Substitutions in a nanobody against a Bacillota DNA-binding protein

The target was a DNA-binding protein from Bacillota: MMMEMELSVQKAKENNIDIEECYKKVDDFFRKHGVKKIGKGIYKGNKKDFDTFMKAQWDLPTTAWFLKIVDNWYFRYEGDTIEYREDALKSYYEVEARYADFVW

The starting binder was a nanobody, numbered sequentially along its chain: QVQLVESGGGLVQPGGSLRLSCAASGFKSVFARVNWVRQPPGKGLEWVSGIGLLDGSTTYADSVEGRFTIIRDNDKKMVYLQMTSLKTEDTAVYYCARENEDSDDIDNPELIVEGQGTQVTVSS

Folding the sequences together gives this model.
Amino acid sequence: MMMEMELSVQKAKENNIDIEECYKKVDDFFRKHGVKKIGKGIYKGNKKDFDTFMKAQWDLPTTAWFLKIVDNWYFRYEGDTIEYREDALKSYYEVEARYADFVW
Amino acid sequence: QVQLVESGGGLVQPGGSLRLSCAASGFKSVFARVNWVRQPPGKGLEWVSGIGLLDGSTTYADSVEGRFTIIRDNDKKMVYLQMTSLKTEDTAVYYCARENEDSDDIDNPELIVEGQGTQVTVSS
């Protein structure tokens, strides 16, 4: 499993957000759960880490900063290639729009 | 502005049953979750159970699993806590709570209580 996250320097500046602190928070989350960082905003694990990646996918949009500054956000499941990766931002907004009337 | 209003508390004997209600509204996200937390006399808040409003996924504290059931009713915008096999240690003020949607951290989201709670007393 792999998560790829690219945060915008420009959007971070526009929102007075410390982009390096945001990367550090995500780095610390995956390190705490034993998931390897393989590049800036890029984390790789195996099948045992599925719950950790799902938690990141559910929790990141609830932070005060993520949706304001993220440019690209992708997940790759076991066996997926770059061509078959999930666009998590597209998925997030599609679910939100699809179920907008469901909001309590 | 999220509103959470608890009701249904009361006095019951050990082994008894009770259903708590939480009227919930004002969420901005389809991914919202509602939780039950409780405050026993002279103690801090203790998490009890949670449910996702869209997907219906449920979680339970070990101390209540098998005895309590969390339920949602999307049409009425109600969350229930069905309690069975009640014990004296279940005595507490029960609150429904939401997750903080403006957290700085992606781990251990803060739970926020909005209502006055409802008293559950389990006594012989």

No binding experiments stand behind what follows; structures and outcomes alike were computed predictions.

Trial 1 combined Phe31→Tyr and Ile106→His in the binder. Phe31 had rested against target Trp58, Tyr92 and Val95, and Ile106 against target Phe29, Leu60 and Thr63. In this variant, predicted recognition of the target was poorer than in the starting design, which remained the running best. No reliable placement on the target emerged. Both substitutions brought polar groups to largely nonpolar patches, so either could have been responsible.

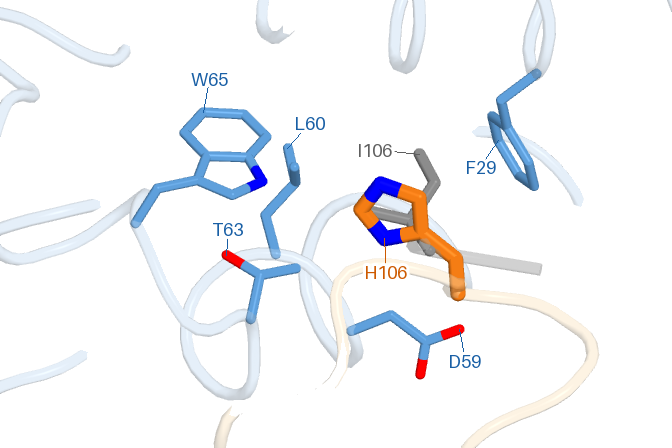
Ile106→His near target Phe29, Leu60 and Thr63, with the old side chain gray, the new one orange and target residues blue. In every panel, a dashed line is a polar contact in that particular model; a bond that most other predictions lack is treated as absent in the text.

Trial 2 made Asp55→Leu, at a binder position with no steady hold on the target. The computed call was worse binding. The complex could not be modelled with confidence, and the contacts offered no explanation.

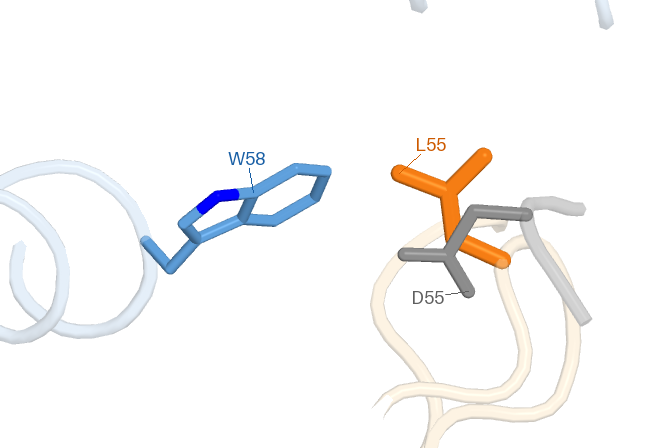
Asp55→Leu beside target Trp58.

Trial 3 made Gly52→Arg, replacing a glycine that had no lasting target contact. With this substitution, the binder was predicted to bind less tightly. Its position on the target became uncertain, leaving it unclear what the long, charged side chain had done.

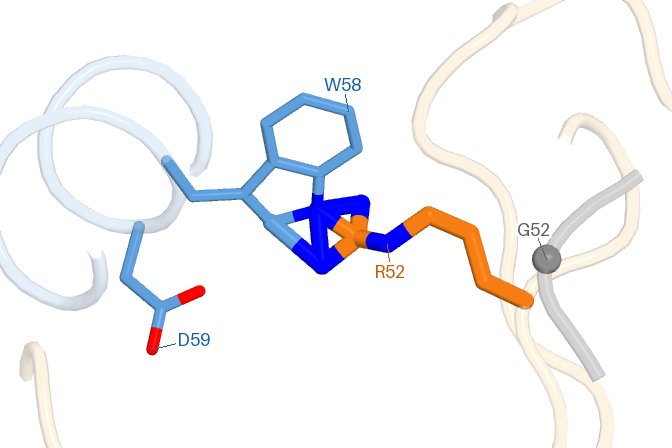
Gly52→Arg near target Trp58 and Asp59.

Trial 4 paired Ser29→Pro with Leu53→Asp. Ser29 had only grazed target Val103, while Leu53 had lain against target Trp104. The variant was dropped, with far worse predicted binding. It gave no dependable pose. Proline restricts the backbone, and aspartate is costly to bury against an aromatic ring; either might have contributed.

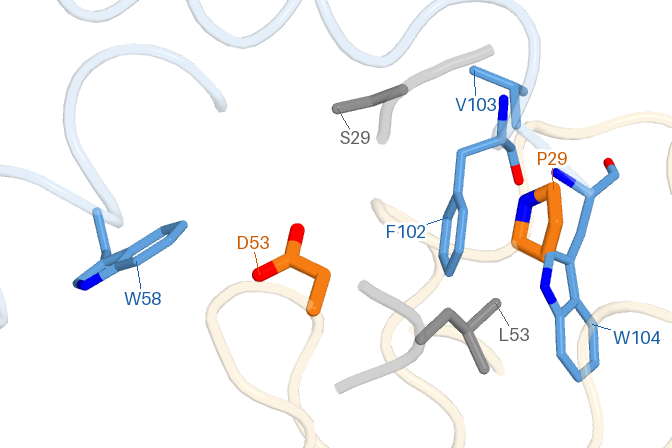
Ser29→Pro and Leu53→Asp, laid onto the earlier pose, near target Phe102, Val103 and Trp104.

Trial 5 made Phe31→Met, exchanging the ring that sat among target Trp58, Tyr92 and Val95. Computed against the running best, the outcome was negative for binding. No trustworthy arrangement was found. Methionine is also hydrophobic, which suggested that this aromatic patch needed the flat, rigid shape of phenylalanine as well as its nonpolar character.

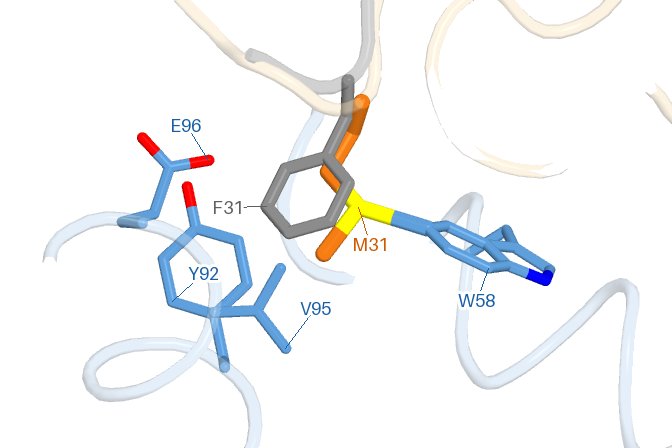
Phe31→Met among target Trp58, Tyr92, Val95 and Glu96.

Trial 6 combined Asp104→Met and Pro109→Arg. Binder Asp104 had made backbone hydrogen bonds with target Lys25 and Trp65, and Pro109 had no regular partner. Predicted recognition improved, and this variant became the running best. Met104 kept the bond to target Trp65 and packed against both it and Lys25. Arg109 hydrogen-bonded to the backbone of target Asp59 and Thr62 and to the Thr62 side chain, and leaned on Thr62 and Thr63. Binder Asp105 also gained a salt bridge with target Lys25, and binder Ile106 reached target Val26. The longer side chains probably seated this loop more fully, though neither could be credited alone.

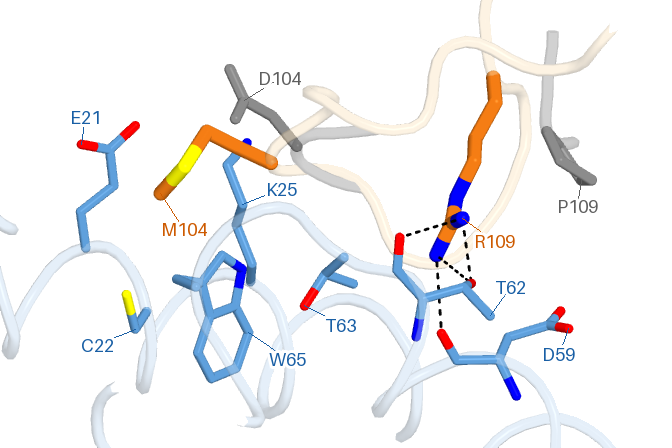
Asp104→Met and Pro109→Arg with target Lys25, Asp59, Thr62, Thr63 and Trp65.

Trial 7 paired Phe27→Arg with Asp107→Ile. Phe27 had packed against target Trp104 and shared a backbone hydrogen bond with it. Asp107 had touched target Phe29 and Lys55 and formed a salt bridge with target Lys32. With this pair, the binder was expected to bind far less tightly. No convincing complex resulted. Losing the salt bridge and putting a charge in place of a nonpolar ring were both plausible causes.

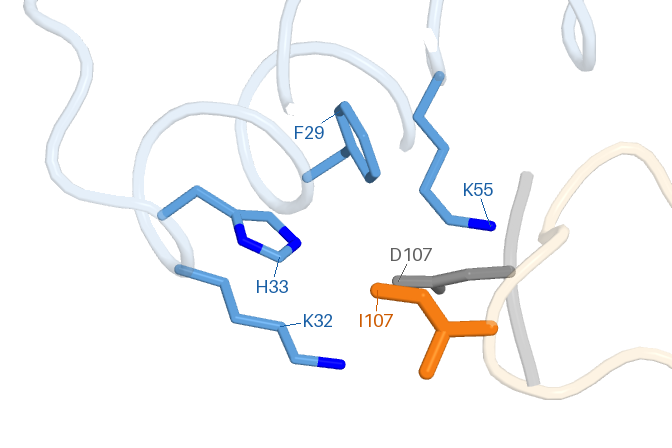
Asp107→Ile, laid onto the earlier pose, near target Phe29, Lys32, His33 and Lys55.

Trial 8 made Leu53→Pro, replacing a side chain that rested on target Trp104. The variant brought no real gain or loss in predicted binding and was not carried forward. Pro53 had no steady target contact, but binder Leu54 now met target Trp58. The original contact therefore seemed dispensable here, or was offset by the neighbour's new one.

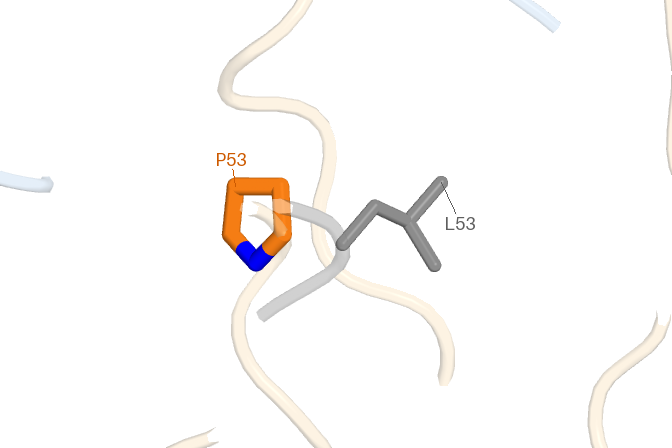
Leu53→Pro, with the old binder laid onto the new pose.

Trial 9 combined Lys28→Val and Asp55→Ile. Lys28 had merely brushed target Val103, and Asp55 by now lightly touched target Trp58. The computed call was no clear difference, so the running best stood. Val28 stayed just as peripheral, whereas Ile55 settled against target Trp58. Both positions probably lay at the rim of the interface, where extra packing need not add much.

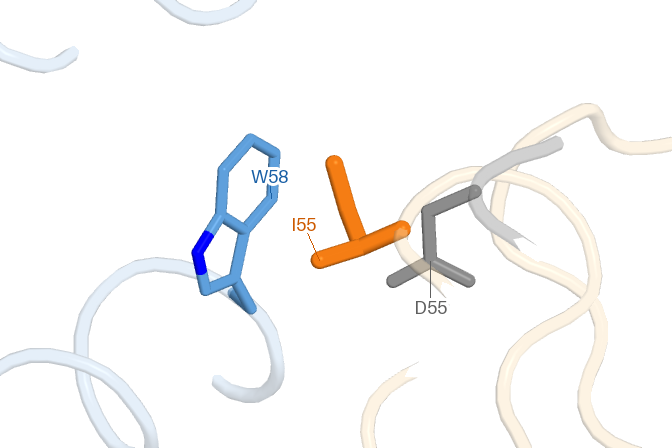
Asp55→Ile beside target Trp58.

Trial 10 made Phe31→Asp, again at the ring lying against target Trp58, Tyr92 and Val95. With aspartate, the binder was predicted to bind far less tightly. It could not be placed reliably. A short, charged side chain would probably leave this patch unfilled while paying heavily to shed its water.

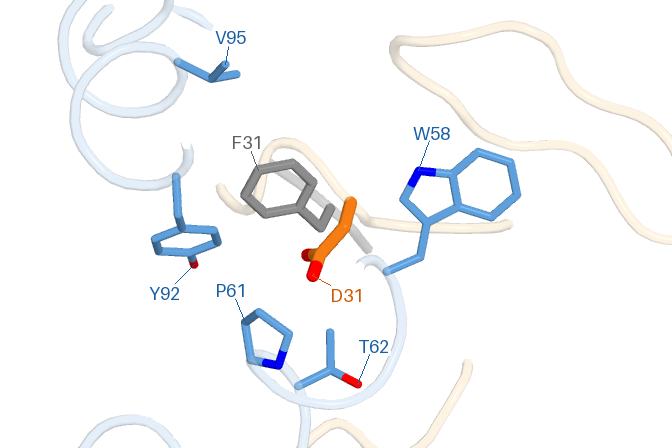
Phe31→Asp among target Trp58, Thr62, Tyr92 and Val95.

Trial 11 made Val30→Ile, where valine had contacted target Tyr99 and Val103. Computed against the running best, the outcome was essentially flat for binding, and valine stayed. Ile30 kept both contacts and added target Val95, while binder Phe31 reached target Thr62. The site apparently had room for another carbon without rewarding it.

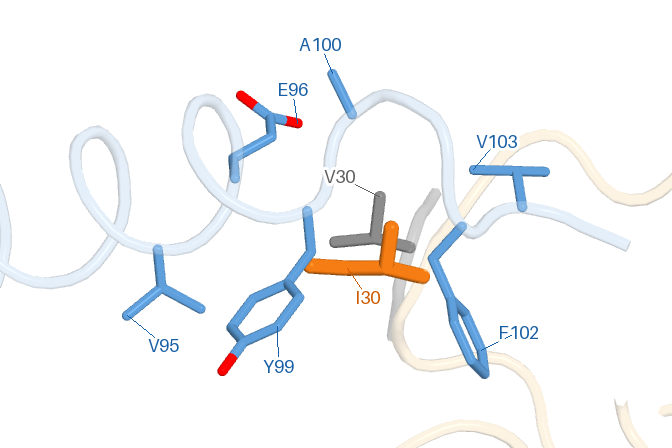
Val30→Ile near target Val95, Tyr99 and Val103.

Trial 12 made Gly52→Arg again, now in a binder carrying Met104 and Arg109. The glycine still had no stable target contact. Predicted recognition improved over the running best, and the substitution was carried forward. Arg52 lay against target Trp58, and binder Arg33 gained a salt bridge with target Asp59. Arginine's long chain and flat, positive tip suit a tryptophan ring, which may explain the gain. The contrast with trial 3 suggested that the benefit depended on the substitutions from trial 6, perhaps because they steadied the binder's position.

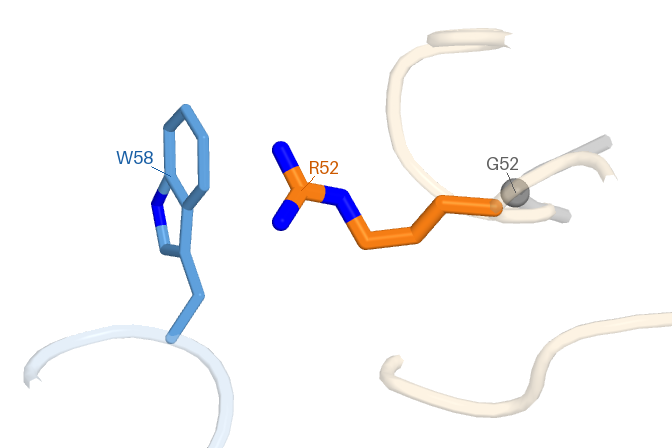
Gly52→Arg beside target Trp58.

Trial 13 made Arg52→Leu, exchanging the arginine that had just met target Trp58. The variant was dropped, since its modelled binding was worse. Leu52 still touched that tryptophan, so contact alone did not explain the difference. Arginine's reach or its charge, near target Asp59, probably mattered.

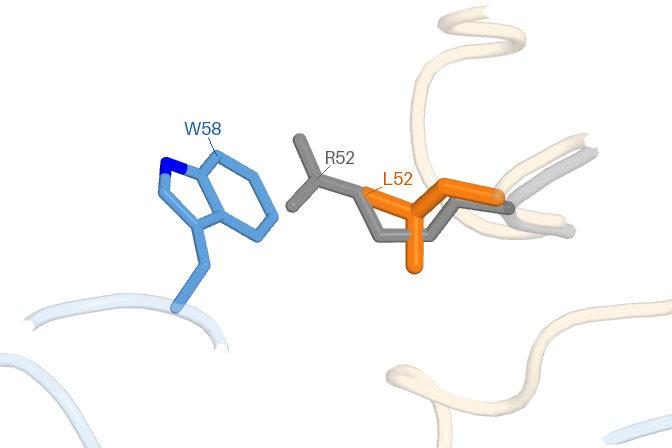
Arg52→Leu beside target Trp58.

Trial 14 made Phe27→Ile. Phe27 had engaged target Trp104 through both packing and a hydrogen bond between backbones. The computed outcome was positive for binding, and the variant became the running best. Ile27 kept the hydrogen bond but not the packing, and binder Gly26 and Arg72 also lost their contacts with target Trp104. Binder Val30 moved from target Val103 to Phe102, and binder Arg52 gained a salt bridge with target Asp59, although binder Arg33 came near the like charge of target Lys55. The smaller side chain may have let the interface settle differently, with the benefit arising away from the substitution itself.

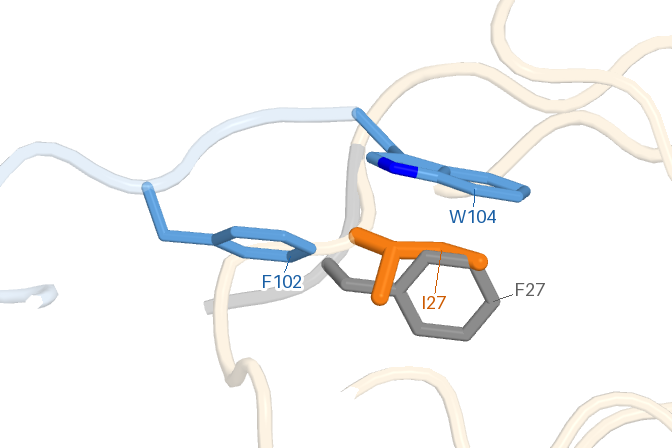
Phe27→Ile near target Phe102 and Trp104, with the old binder laid onto the new pose.

Trial 15 made Leu53→Gln, at a leucine that now lay against target Phe102 and Trp104. Predicted recognition was poorer than in the running best. Gln53 retained only the tryptophan contact, and binder Lys77 lost a hydrogen bond to the backbone of target Val103, although some earlier contacts returned elsewhere. Since proline had been tolerated in an earlier design, a polar group beside these rings seemed a likelier problem than lost packing alone.

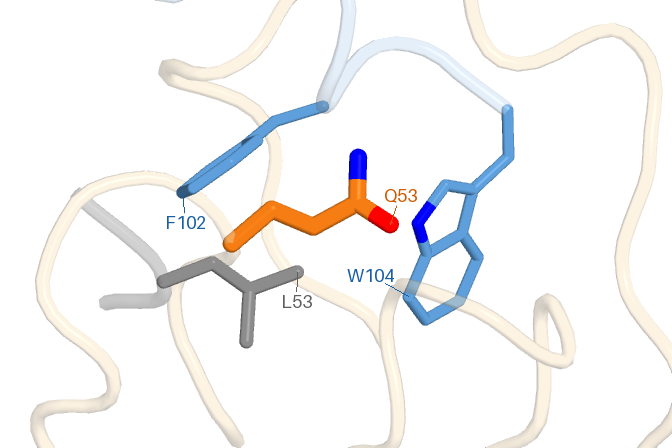
Leu53→Gln beside target Phe102 and Trp104.

Trial 16 made Leu54→Ile, where leucine had spanned target Trp58, Val95 and Tyr99. The computed call was far worse binding. Ile54 kept the two aromatic contacts but no longer reached the valine, while binder Gly26 and Asn74 regained hydrogen bonds to target Trp104. Isoleucine branches closer to the backbone and may have fitted poorly, though the modest contact changes did not explain so large a loss.

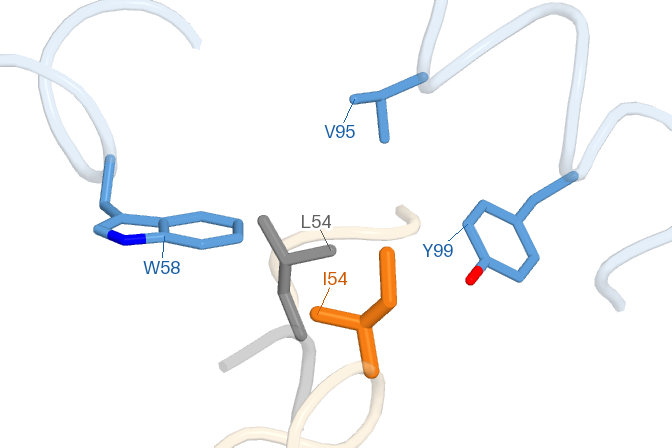
Leu54→Ile among target Trp58, Val95 and Tyr99.

Trial 17 made Ser103→Trp, at a binder residue whose backbone hydrogen-bonded to that of target Ala64. With tryptophan, the binder was predicted to bind far less tightly. The backbone bond survived, but the ring found no partner. Elsewhere, binder Phe31 lost target Glu96 and binder Leu54 lost target Val95, while the same hydrogen bonds to target Trp104 returned as in trial 16. The added bulk may have shifted the binder, but the evidence was indirect.

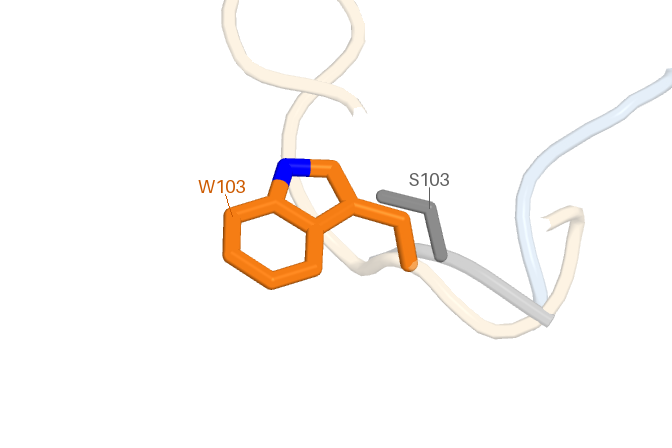
Ser103→Trp, with no target residue near enough to be drawn.

Trial 18 made Ile106→Arg. The isoleucine had nestled among target Val26, Phe29 and Leu60. This variant was dropped, its expected binding being far worse. Arg106 left that patch to lie against target Asp59 and Thr62, with a backbone hydrogen bond to the former. Other contacts rearranged too: binder Glu101 met target Thr63 and Ala64, and binder Val30 lost target Tyr99. The new, mostly polar contacts apparently could not replace a filled hydrophobic site.

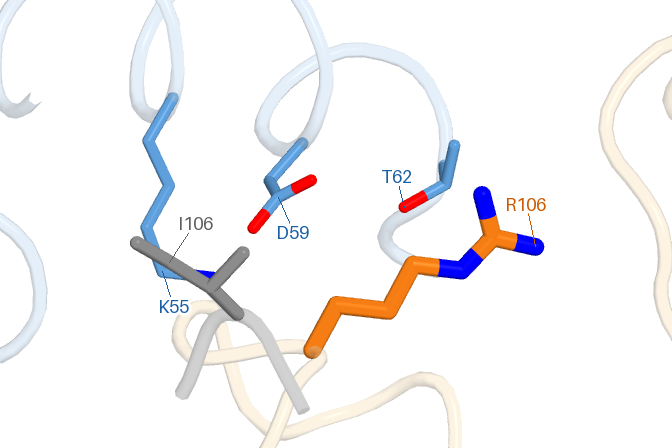
Ile106→Arg near target Lys55, Asp59 and Thr62, with the old binder laid onto the new pose.

Trial 19 made Asp105→Gln, replacing the salt-bridge partner of target Lys25. Computed against the running best, the outcome was strongly negative for binding. Gln105 only skimmed target Lys25 and Thr63. Binder Ile106 now touched that lysine, but binder Arg52 lost its salt bridge with target Asp59. A neutral amide cannot balance lysine's charge, and the loss of both ion pairs was the likely cause.

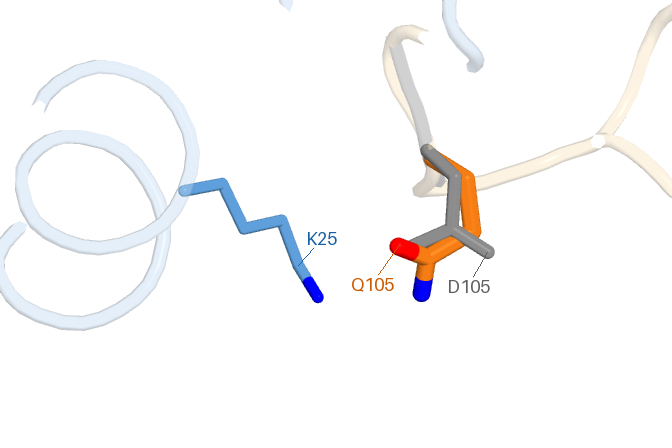
Asp105→Gln beside target Lys25.

The overall best design came from trial 14 and carried Phe27→Ile, Gly52→Arg, Asp104→Met and Pro109→Arg. It was predicted to bind far better than the starting nanobody, with a confidently modelled interface.

Its sequence was: QVQLVESGGGLVQPGGSLRLSCAASGIKSVFARVNWVRQPPGKGLEWVSGIRLLDGSTTYADSVEGRFTIIRDNDKKMVYLQMTSLKTEDTAVYYCARENEDSMDIDNRELIVEGQGTQVTVSS

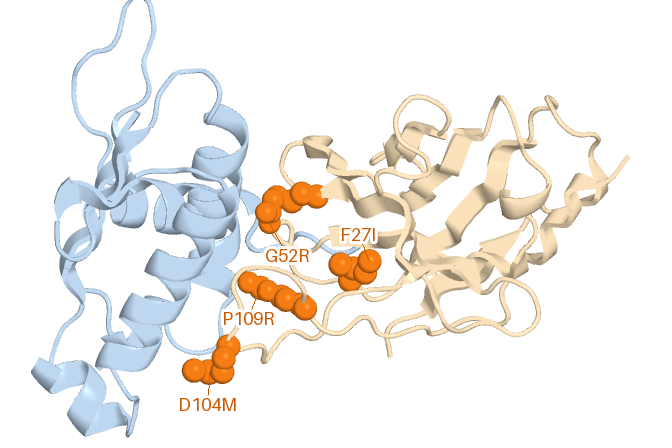
The whole final complex, with the target pale blue, the binder pale orange and the side chains that differ from the start as orange spheres.

The predictions favored closely fitted nonpolar side chains on two target patches. Binder Phe31 and Leu54 together covered target Trp58, Tyr92, Val95 and Tyr99, while binder Ile106 sat among target Val26, Phe29 and Leu60. Near target Phe102 and Trp104, they favored isoleucine over phenylalanine at binder position 27, with its backbone hydrogen bond intact, and a nonpolar residue at position 53.

Around these patches, the predictions favored complementary charges: binder Asp105 facing target Lys25, and binder Arg52 lying on target Trp58 and pairing with Asp59. Binder Asp107 likewise paired with target Lys32, though it was never changed alone. Binder Met104 on target Trp65 and binder Arg109 at target Asp59 and Thr62 were favored as a pair, and Arg52 helped only once they were present.

The predictions disfavored polar or charged side chains at binder positions 31, 53 and 106, a bulky ring at 103, and loss of the charge at 52 or 105. Even conservative changes of shape, methionine at 31 or isoleucine at 54, weakened modelled binding, while extra packing at 30 or 55 brought no evident gain.